Side-chain swaps in a nanobody against a Pseudoalteromonas protein

The target is a C-type lysozyme inhibitor domain-containing protein from Pseudoalteromonas: MYKALLLTTSLLITLSACTQQENIDTFTCDSKLNATITNQDEESATLDYNKHQYQLIRQRSASGVKYTNENVLFWTKGKEAMLIIDGNKYHCNLQ

The starting binder is a nanobody, numbered sequentially rather than by an antibody scheme: QVQLQESGGGLVQPGGSLRLSCAASGFTLGFSVMSWVRQAPGEGREWVSDIVGPDATTFYADSVKGRFTIARDNVKNTLYLLMDSLKSDDTAVYYCARFRFSGRGTADGAYHWGQGTQVTVSS

Structure prediction before any mutation:
Amino acid sequence: MYKALLLTTSLLITLSACTQQENIDTFTCDSKLNATITNQDEESATLDYNKHQYQLIRQRSASGVKYTNENVLFWTKGKEAMLIIDGNKYHCNLQ
Amino acid sequence: QVQLQESGGGLVQPGGSLRLSCAASGFTLGFSVMSWVRQAPGEGREWVSDIVGPDATTFYADSVKGRFTIARDNVKNTLYLLMDSLKSDDTAVYYCARFRFSGRGTADGAYHWGQGTQVTVSS
């Protein structure tokens, strides 16, 4: 349980310390929009971006944590992330 | 210095196939987002496909999905676009592009671009 929480390693995890809460991290992207990633379990996550919600598969990688579906990549590394959506590439920073 | 050199364009009939190549130097393909982007006469640039990072995650524009395949050879440091079932709407200059994900300080998303290779689909 805590290892999944440690992967997000954000100060926001400490704010989510109720019994069975999801891990939520919010990033600010170069698009001037926020990307909020919610880890529901070890393999399932939701990305909220630009007023849309995307269901993603959460995968560990050799470098950071990768969240993907057929059309979206959100790839976190430390306090930074890359968002690819419809061929647009954004650099994002944890709030 | 980063260099990207495209080749393999040419004239082809509708329904035909081409393979574009992009030889890269000055960086390793496997740690970048590599893209194909095309520009038809009188139009803006249109994203075609990406291949991302060491595990080679790929994405395609809807207009080419099922017809085009992006691939790379990390030993030759070369990016490919395999184009099948070509249509007149695919006529464009095709550019290879690199977007470096540094994890820090790459907020402006600096791209490196090749010179382009012309693809013409005409009967």

Every structure and binding effect described here is computed, not measured.

The first candidate, G30S+A107Y, is predicted to outbind the starting nanobody. In CDR3, Ala107 only grazes the target's His91, whereas Tyr107 packs against Met82 and His91 and makes a backbone hydrogen bond to the latter. Position 30 in CDR1 makes no lasting contact before or after, and the contributions of the two swaps cannot be separated. Both enter the parent sequence, the best design so far, on which each new candidate is built.

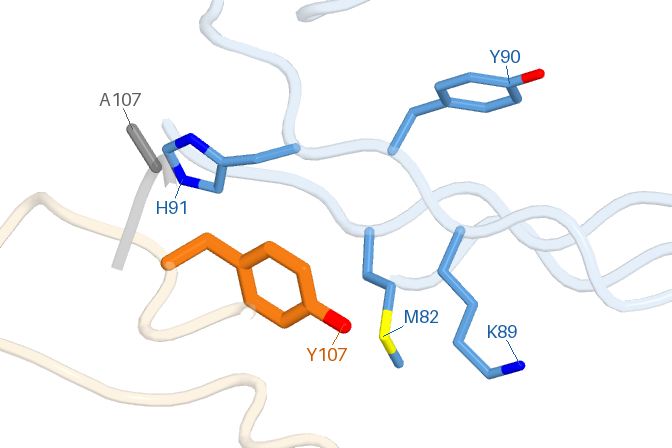
A107Y near target Met82 and His91, with the old binder laid onto the new pose, the old side chain gray, the new one orange and target residues blue. Only one of the repeated predictions is pictured each time, with dashes for its possible hydrogen bonds; a bond that most other predictions lack is treated as absent in the text.

The T57W+Y107P change greatly decreases predicted affinity, and no reliable pose emerges. In the parent, Thr57 of CDR2 hydrogen-bonds to the target's Lys66. Tryptophan replaces its hydroxyl with bulk, while proline removes the ring at 107 and constrains the backbone. Either could be responsible, and neither is kept.

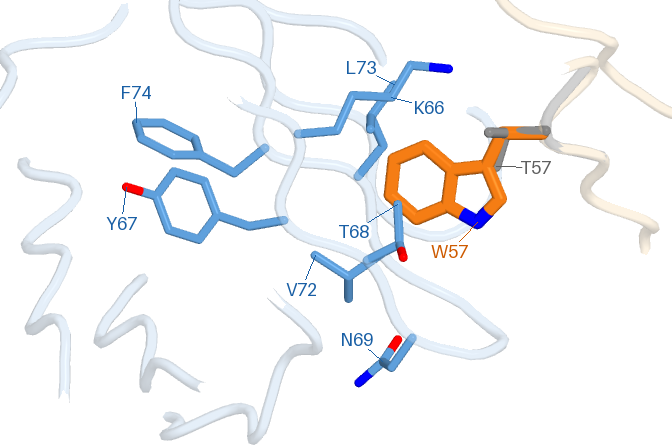
T57W overlaid on the parent pose, near target Lys66, Thr68 and Leu73.

The modelled complex bearing D55K+Y107F is likely far looser than the parent's, and its geometry is uncertain. Asp55 in CDR2 forms a salt bridge with the target's Lys66, so lysine here would bring like charges together. That seems more disruptive than losing the Tyr107 hydroxyl, although the pair cannot prove it. The parent stands.

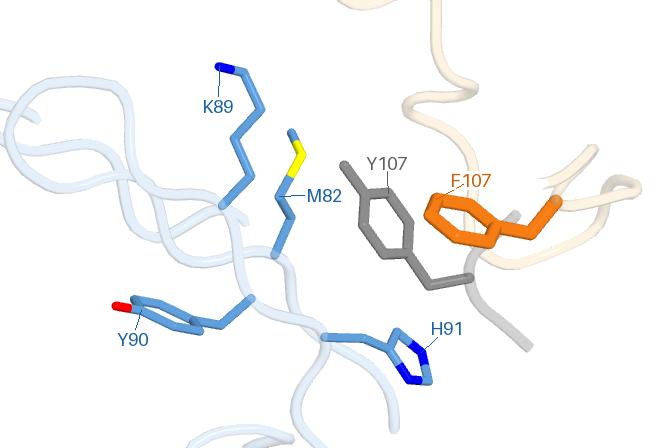
Y107F overlaid on the parent pose, near target Met82, Tyr90 and His91.

The binder with F101M is predicted to outbind the parent sequence. Phe101 in CDR3 lies against the target's Ala81 and Met82; Met101 keeps Met82 and exchanges Ala81 for Trp75. A flexible nonpolar chain may fit this strand surface better than a rigid ring. The binder's Ser35 also gains a hydrogen bond to target Lys89. F101M is carried forward.

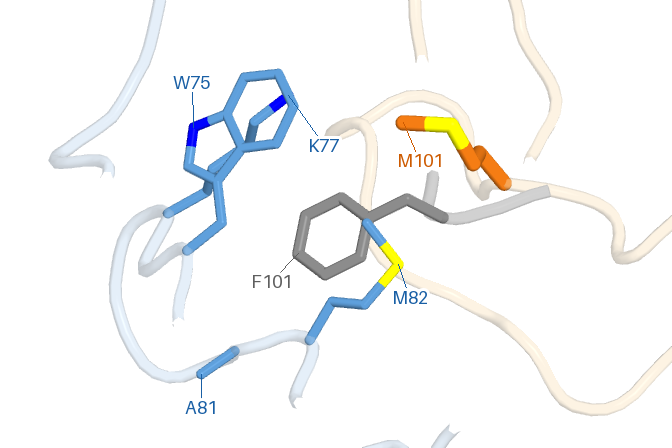
F101M among target Trp75, Ala81 and Met82.

The F99W+T106W change leaves predicted affinity about the same. In CDR3, Phe99 rests on the target's Lys89, and Trp99 additionally reaches Met82, Tyr90 and His91. Thr106 packs against target Lys77, Glu80 and Ala81 and hydrogen-bonds to Glu80; Trp106 gives up Glu80 but adds Met82 and His91. Wider packing may offset the lost hydrogen bond. Neither swap is adopted.

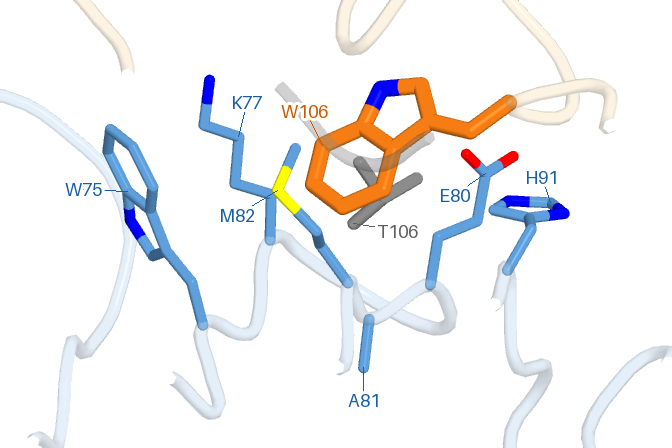
T106W near target Lys77, Glu80 and Met82, with the old binder laid onto the new pose.

With V52N+G105W, the complex is expected to be far looser, and the nanobody cannot be placed reliably. Val52 in CDR2 brushes a hydrophobic target patch of Leu73, Trp75, Met82 and Ile84, probably a poor setting for a polar amide. Gly105 in CDR3 skims target Lys77 and Met82, where tryptophan may crowd the loop. Both swaps are dropped.

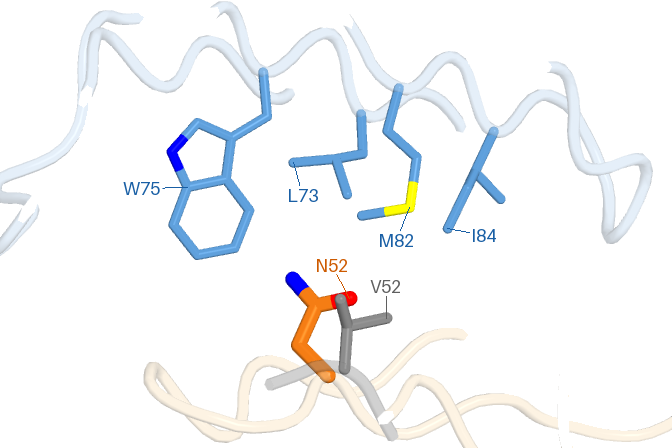
V52N overlaid on the parent pose, facing target Leu73, Trp75, Met82 and Ile84.

The binder with T57S is predicted to underperform the parent by a wide margin, with no dependable pose. Serine retains a hydroxyl that could bond to the target's Lys66, so that contact alone does not explain the loss. Threonine's methyl group may hold the hydroxyl in position. Thr57 stays.

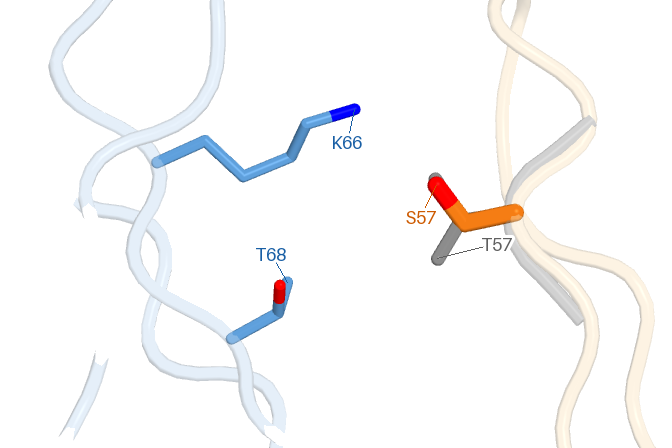
T57S overlaid on the parent pose, beside target Lys66 and Thr68.

The F99S swap sharply decreases computed affinity and leaves the binding mode unresolved. Serine is too short to replace the ring that lies against the target's Lys89. Lysine has a long hydrocarbon stem beneath its charge, and covering that stem is plausibly what Phe99 contributes. The ring is retained.

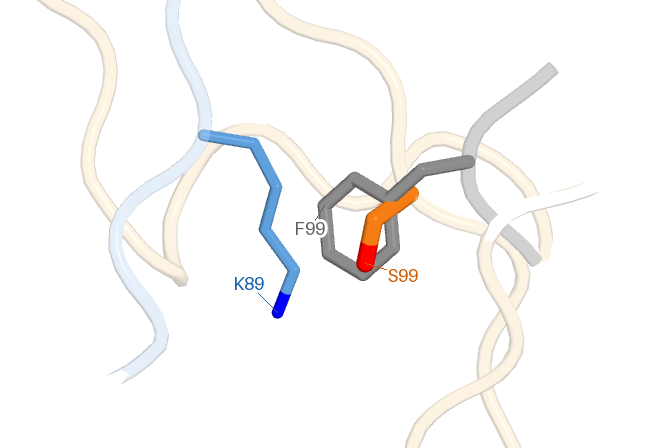
F99S overlaid on the parent pose, beside target Lys89.

The modelled complex bearing D55W is likely much looser, and no convincing arrangement is found. Tryptophan cannot form the salt bridge that Asp55 makes with the target's Lys66. This position therefore suffers even without charge repulsion, presumably through lost pairing, added bulk or both. Asp55 remains.

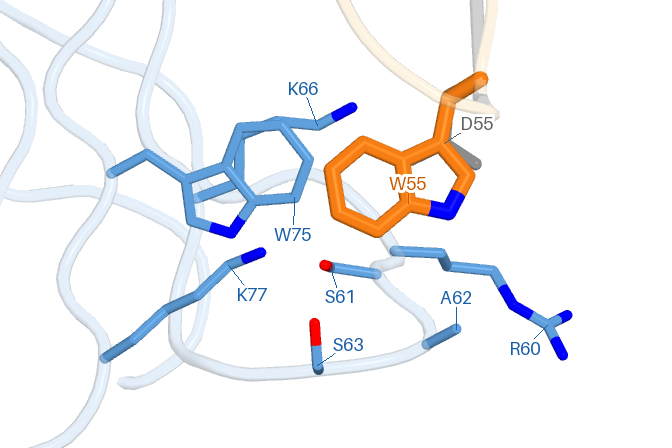
D55W overlaid on the parent pose, near target Arg60, Lys66 and Trp75.

The binder with F59R+Y107F is predicted to fall far short of the parent and has no well-defined pose. Phe59 in CDR2 covers the target from Glu70 to Leu73, where a loop enters a strand, and arginine may be a poor substitute for its flat nonpolar face. Tyr107, which now lies on target Met82, Lys89 and Tyr90, loses its hydroxyl too. Both candidates containing Y107F fare badly, so that swap cannot be assumed harmless. Neither change is kept.

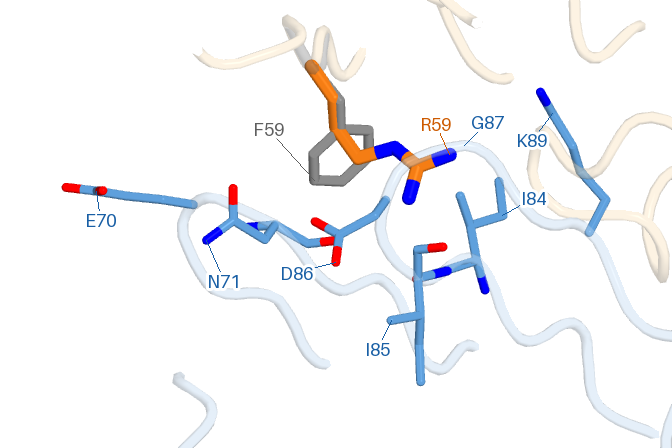
F59R overlaid on the parent pose, near target Glu70, Asn71 and Ile84.

The T106S swap greatly lowers predicted affinity and is discarded. The pose shifts, and Ser106 keeps neither threonine's packing on target Lys77, Glu80 and Ala81 nor its hydrogen bond. Since Trp106 is tolerated alongside F99W without that bond, packing may matter more here than a hydroxyl.

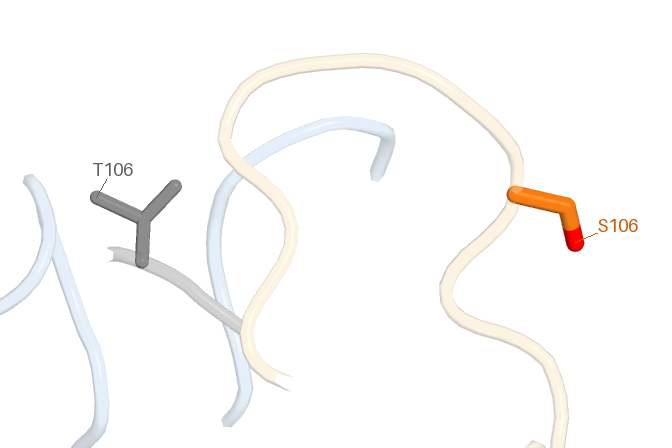
T106S, with the old binder laid onto the new pose and no target residue close enough to draw.

With S102Y, the complex is expected to be far looser than the parent's. Ser102 in CDR3 only brushes the target's Glu80, and Tyr102 finds no stable partner. The nanobody moves, and its framework Lys65 loses a hydrogen bond to target Asn71. The large ring may be incompatible with the original placement, and serine stays.

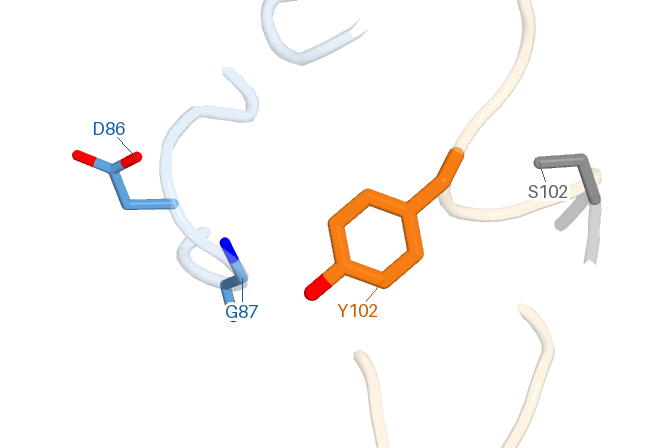
S102Y near target Asp86 and Gly87, with the old binder laid onto the new pose.

The binder with S35Q+F99Y is predicted to underperform the parent severely. Yet Gln35 in CDR1 still hydrogen-bonds to the target's Lys89, and Tyr99 still packs against it. The visible loss is between the binder's Val33 and target Ile84, which hardly explains so large a drop. The pair is set aside.

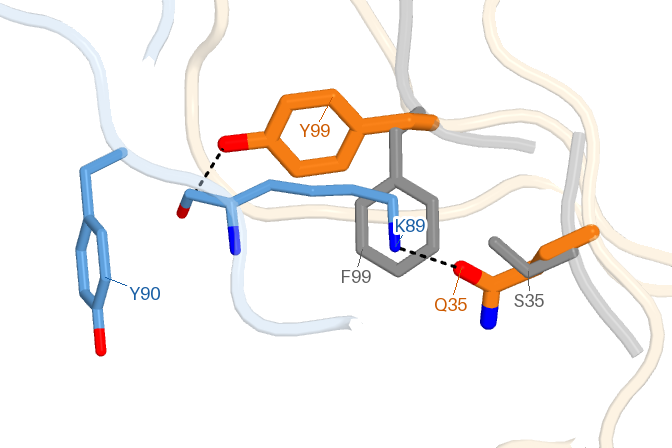
S35Q+F99Y beside target Lys89 and Tyr90.

The V52G+Y107L change strongly decreases computed affinity, leaving no trustworthy pose. Glycine removes Val52's light contact with the target's hydrophobic patch, and leucine replaces the ring spanning target Met82, Lys89 and Tyr90. Lost packing at either site could account for the result. The parent is unchanged.

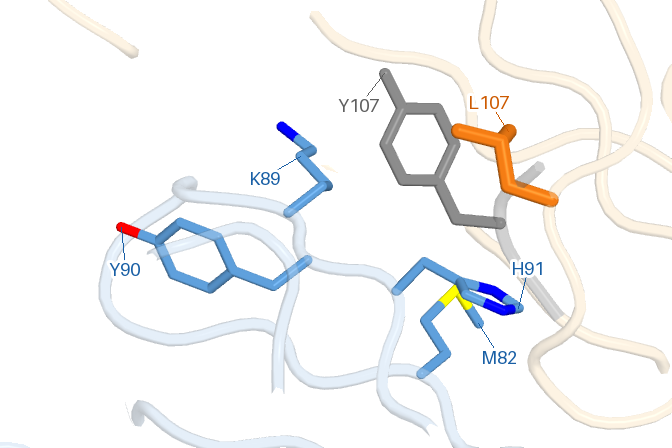
Y107L overlaid on the parent pose, near target Met82, Lys89 and Tyr90.

The modelled complex bearing R104W+Y107L is likely far looser, with no settled orientation. Arg104 in CDR3 packs against the target's Lys77, makes a backbone hydrogen bond to it and forms a salt bridge with Glu80. Tryptophan cannot supply the charge, but the accompanying Y107L prevents assigning the loss to position 104. Both are rejected.

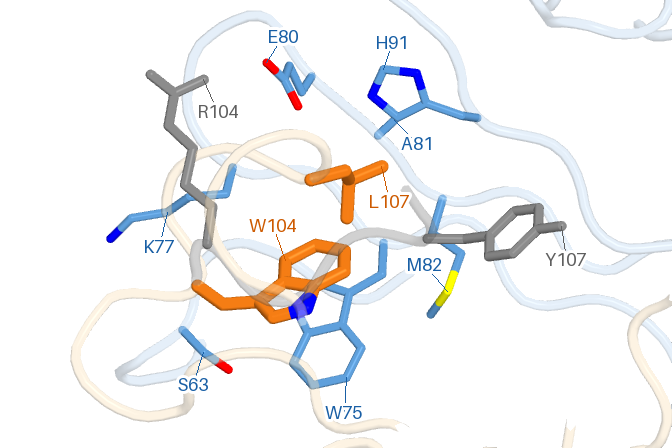
R104W+Y107L near target Lys77, Glu80, Met82 and His91.

The binder with F99E is predicted to bind far more weakly than the parent. Glu99 trades ring packing for a salt bridge with the target's Lys89, hydrogen-bonds to His91 and touches Met82. However, the pose shifts: the binder's Val33 leaves target Ile84, and its framework Trp47 slides from target Asp86 and Gly87 to Ile84, Asn88 and Lys89. The new polar contacts apparently do not repay the lost ring and altered fit, so Phe99 stays.

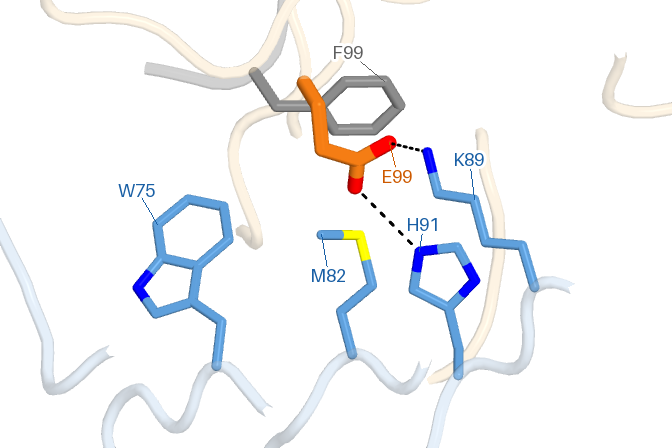
F99E near target Met82, Lys89 and His91, with the old binder laid onto the new pose.

The S35D+T106R change greatly decreases predicted affinity and is not adopted. Asp35 turns the hydrogen bond with target Lys89 into a salt bridge, but Arg106 loses threonine's hold on target Lys77, Glu80 and Ala81. That loss may dominate, or Asp35 may be unfavorable because the binder's Asp50 already pairs with the same lysine.

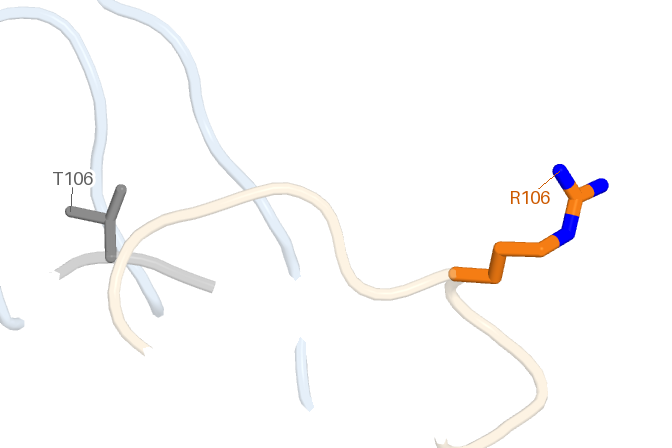
T106R, with the old binder laid onto the new pose and no target residue close enough to draw.

The best design is G30S+A107Y+F101M, predicted to bind far better than the start, with moderate confidence in its modelled interface: QVQLQESGGGLVQPGGSLRLSCAASGFTLSFSVMSWVRQAPGEGREWVSDIVGPDATTFYADSVKGRFTIARDNVKNTLYLLMDSLKSDDTAVYYCARFRMSGRGTYDGAYHWGQGTQVTVSS

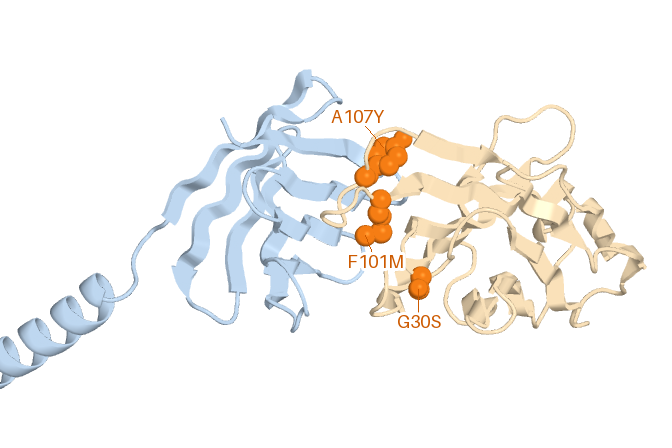
The final complex, with the target pale blue, the binder pale orange and the side chains from G30S+A107Y+F101M as orange spheres.

The predictions favor a binder that gives the target's lysines well-fitted partners. Target Lys66 takes the acid of Asp55 and the hydroxyl of Thr57. Target Lys89 takes the acid of Asp50 and the small polar Ser35, with nonpolar cover from Val33 and Phe99. Target Lys77 and nearby Glu80 are met by the basic Arg104 and the branched Thr106.

For packing, they favor flexible Met101 on target Trp75 and Met82, aromatic Tyr107 on target Met82, Lys89 and Tyr90, and aromatic Phe59 along target Glu70 to Leu73, while framework Trp47 and Lys65 engage the target's loops. They disfavor trimming the binder's Thr57 or Thr106 to serine, replacing the acid at 55, putting a small or acidic residue at 99 and placing a large ring at 102. An added salt bridge or broader contact brings no predicted gain in these candidates when existing contacts are lost along with it.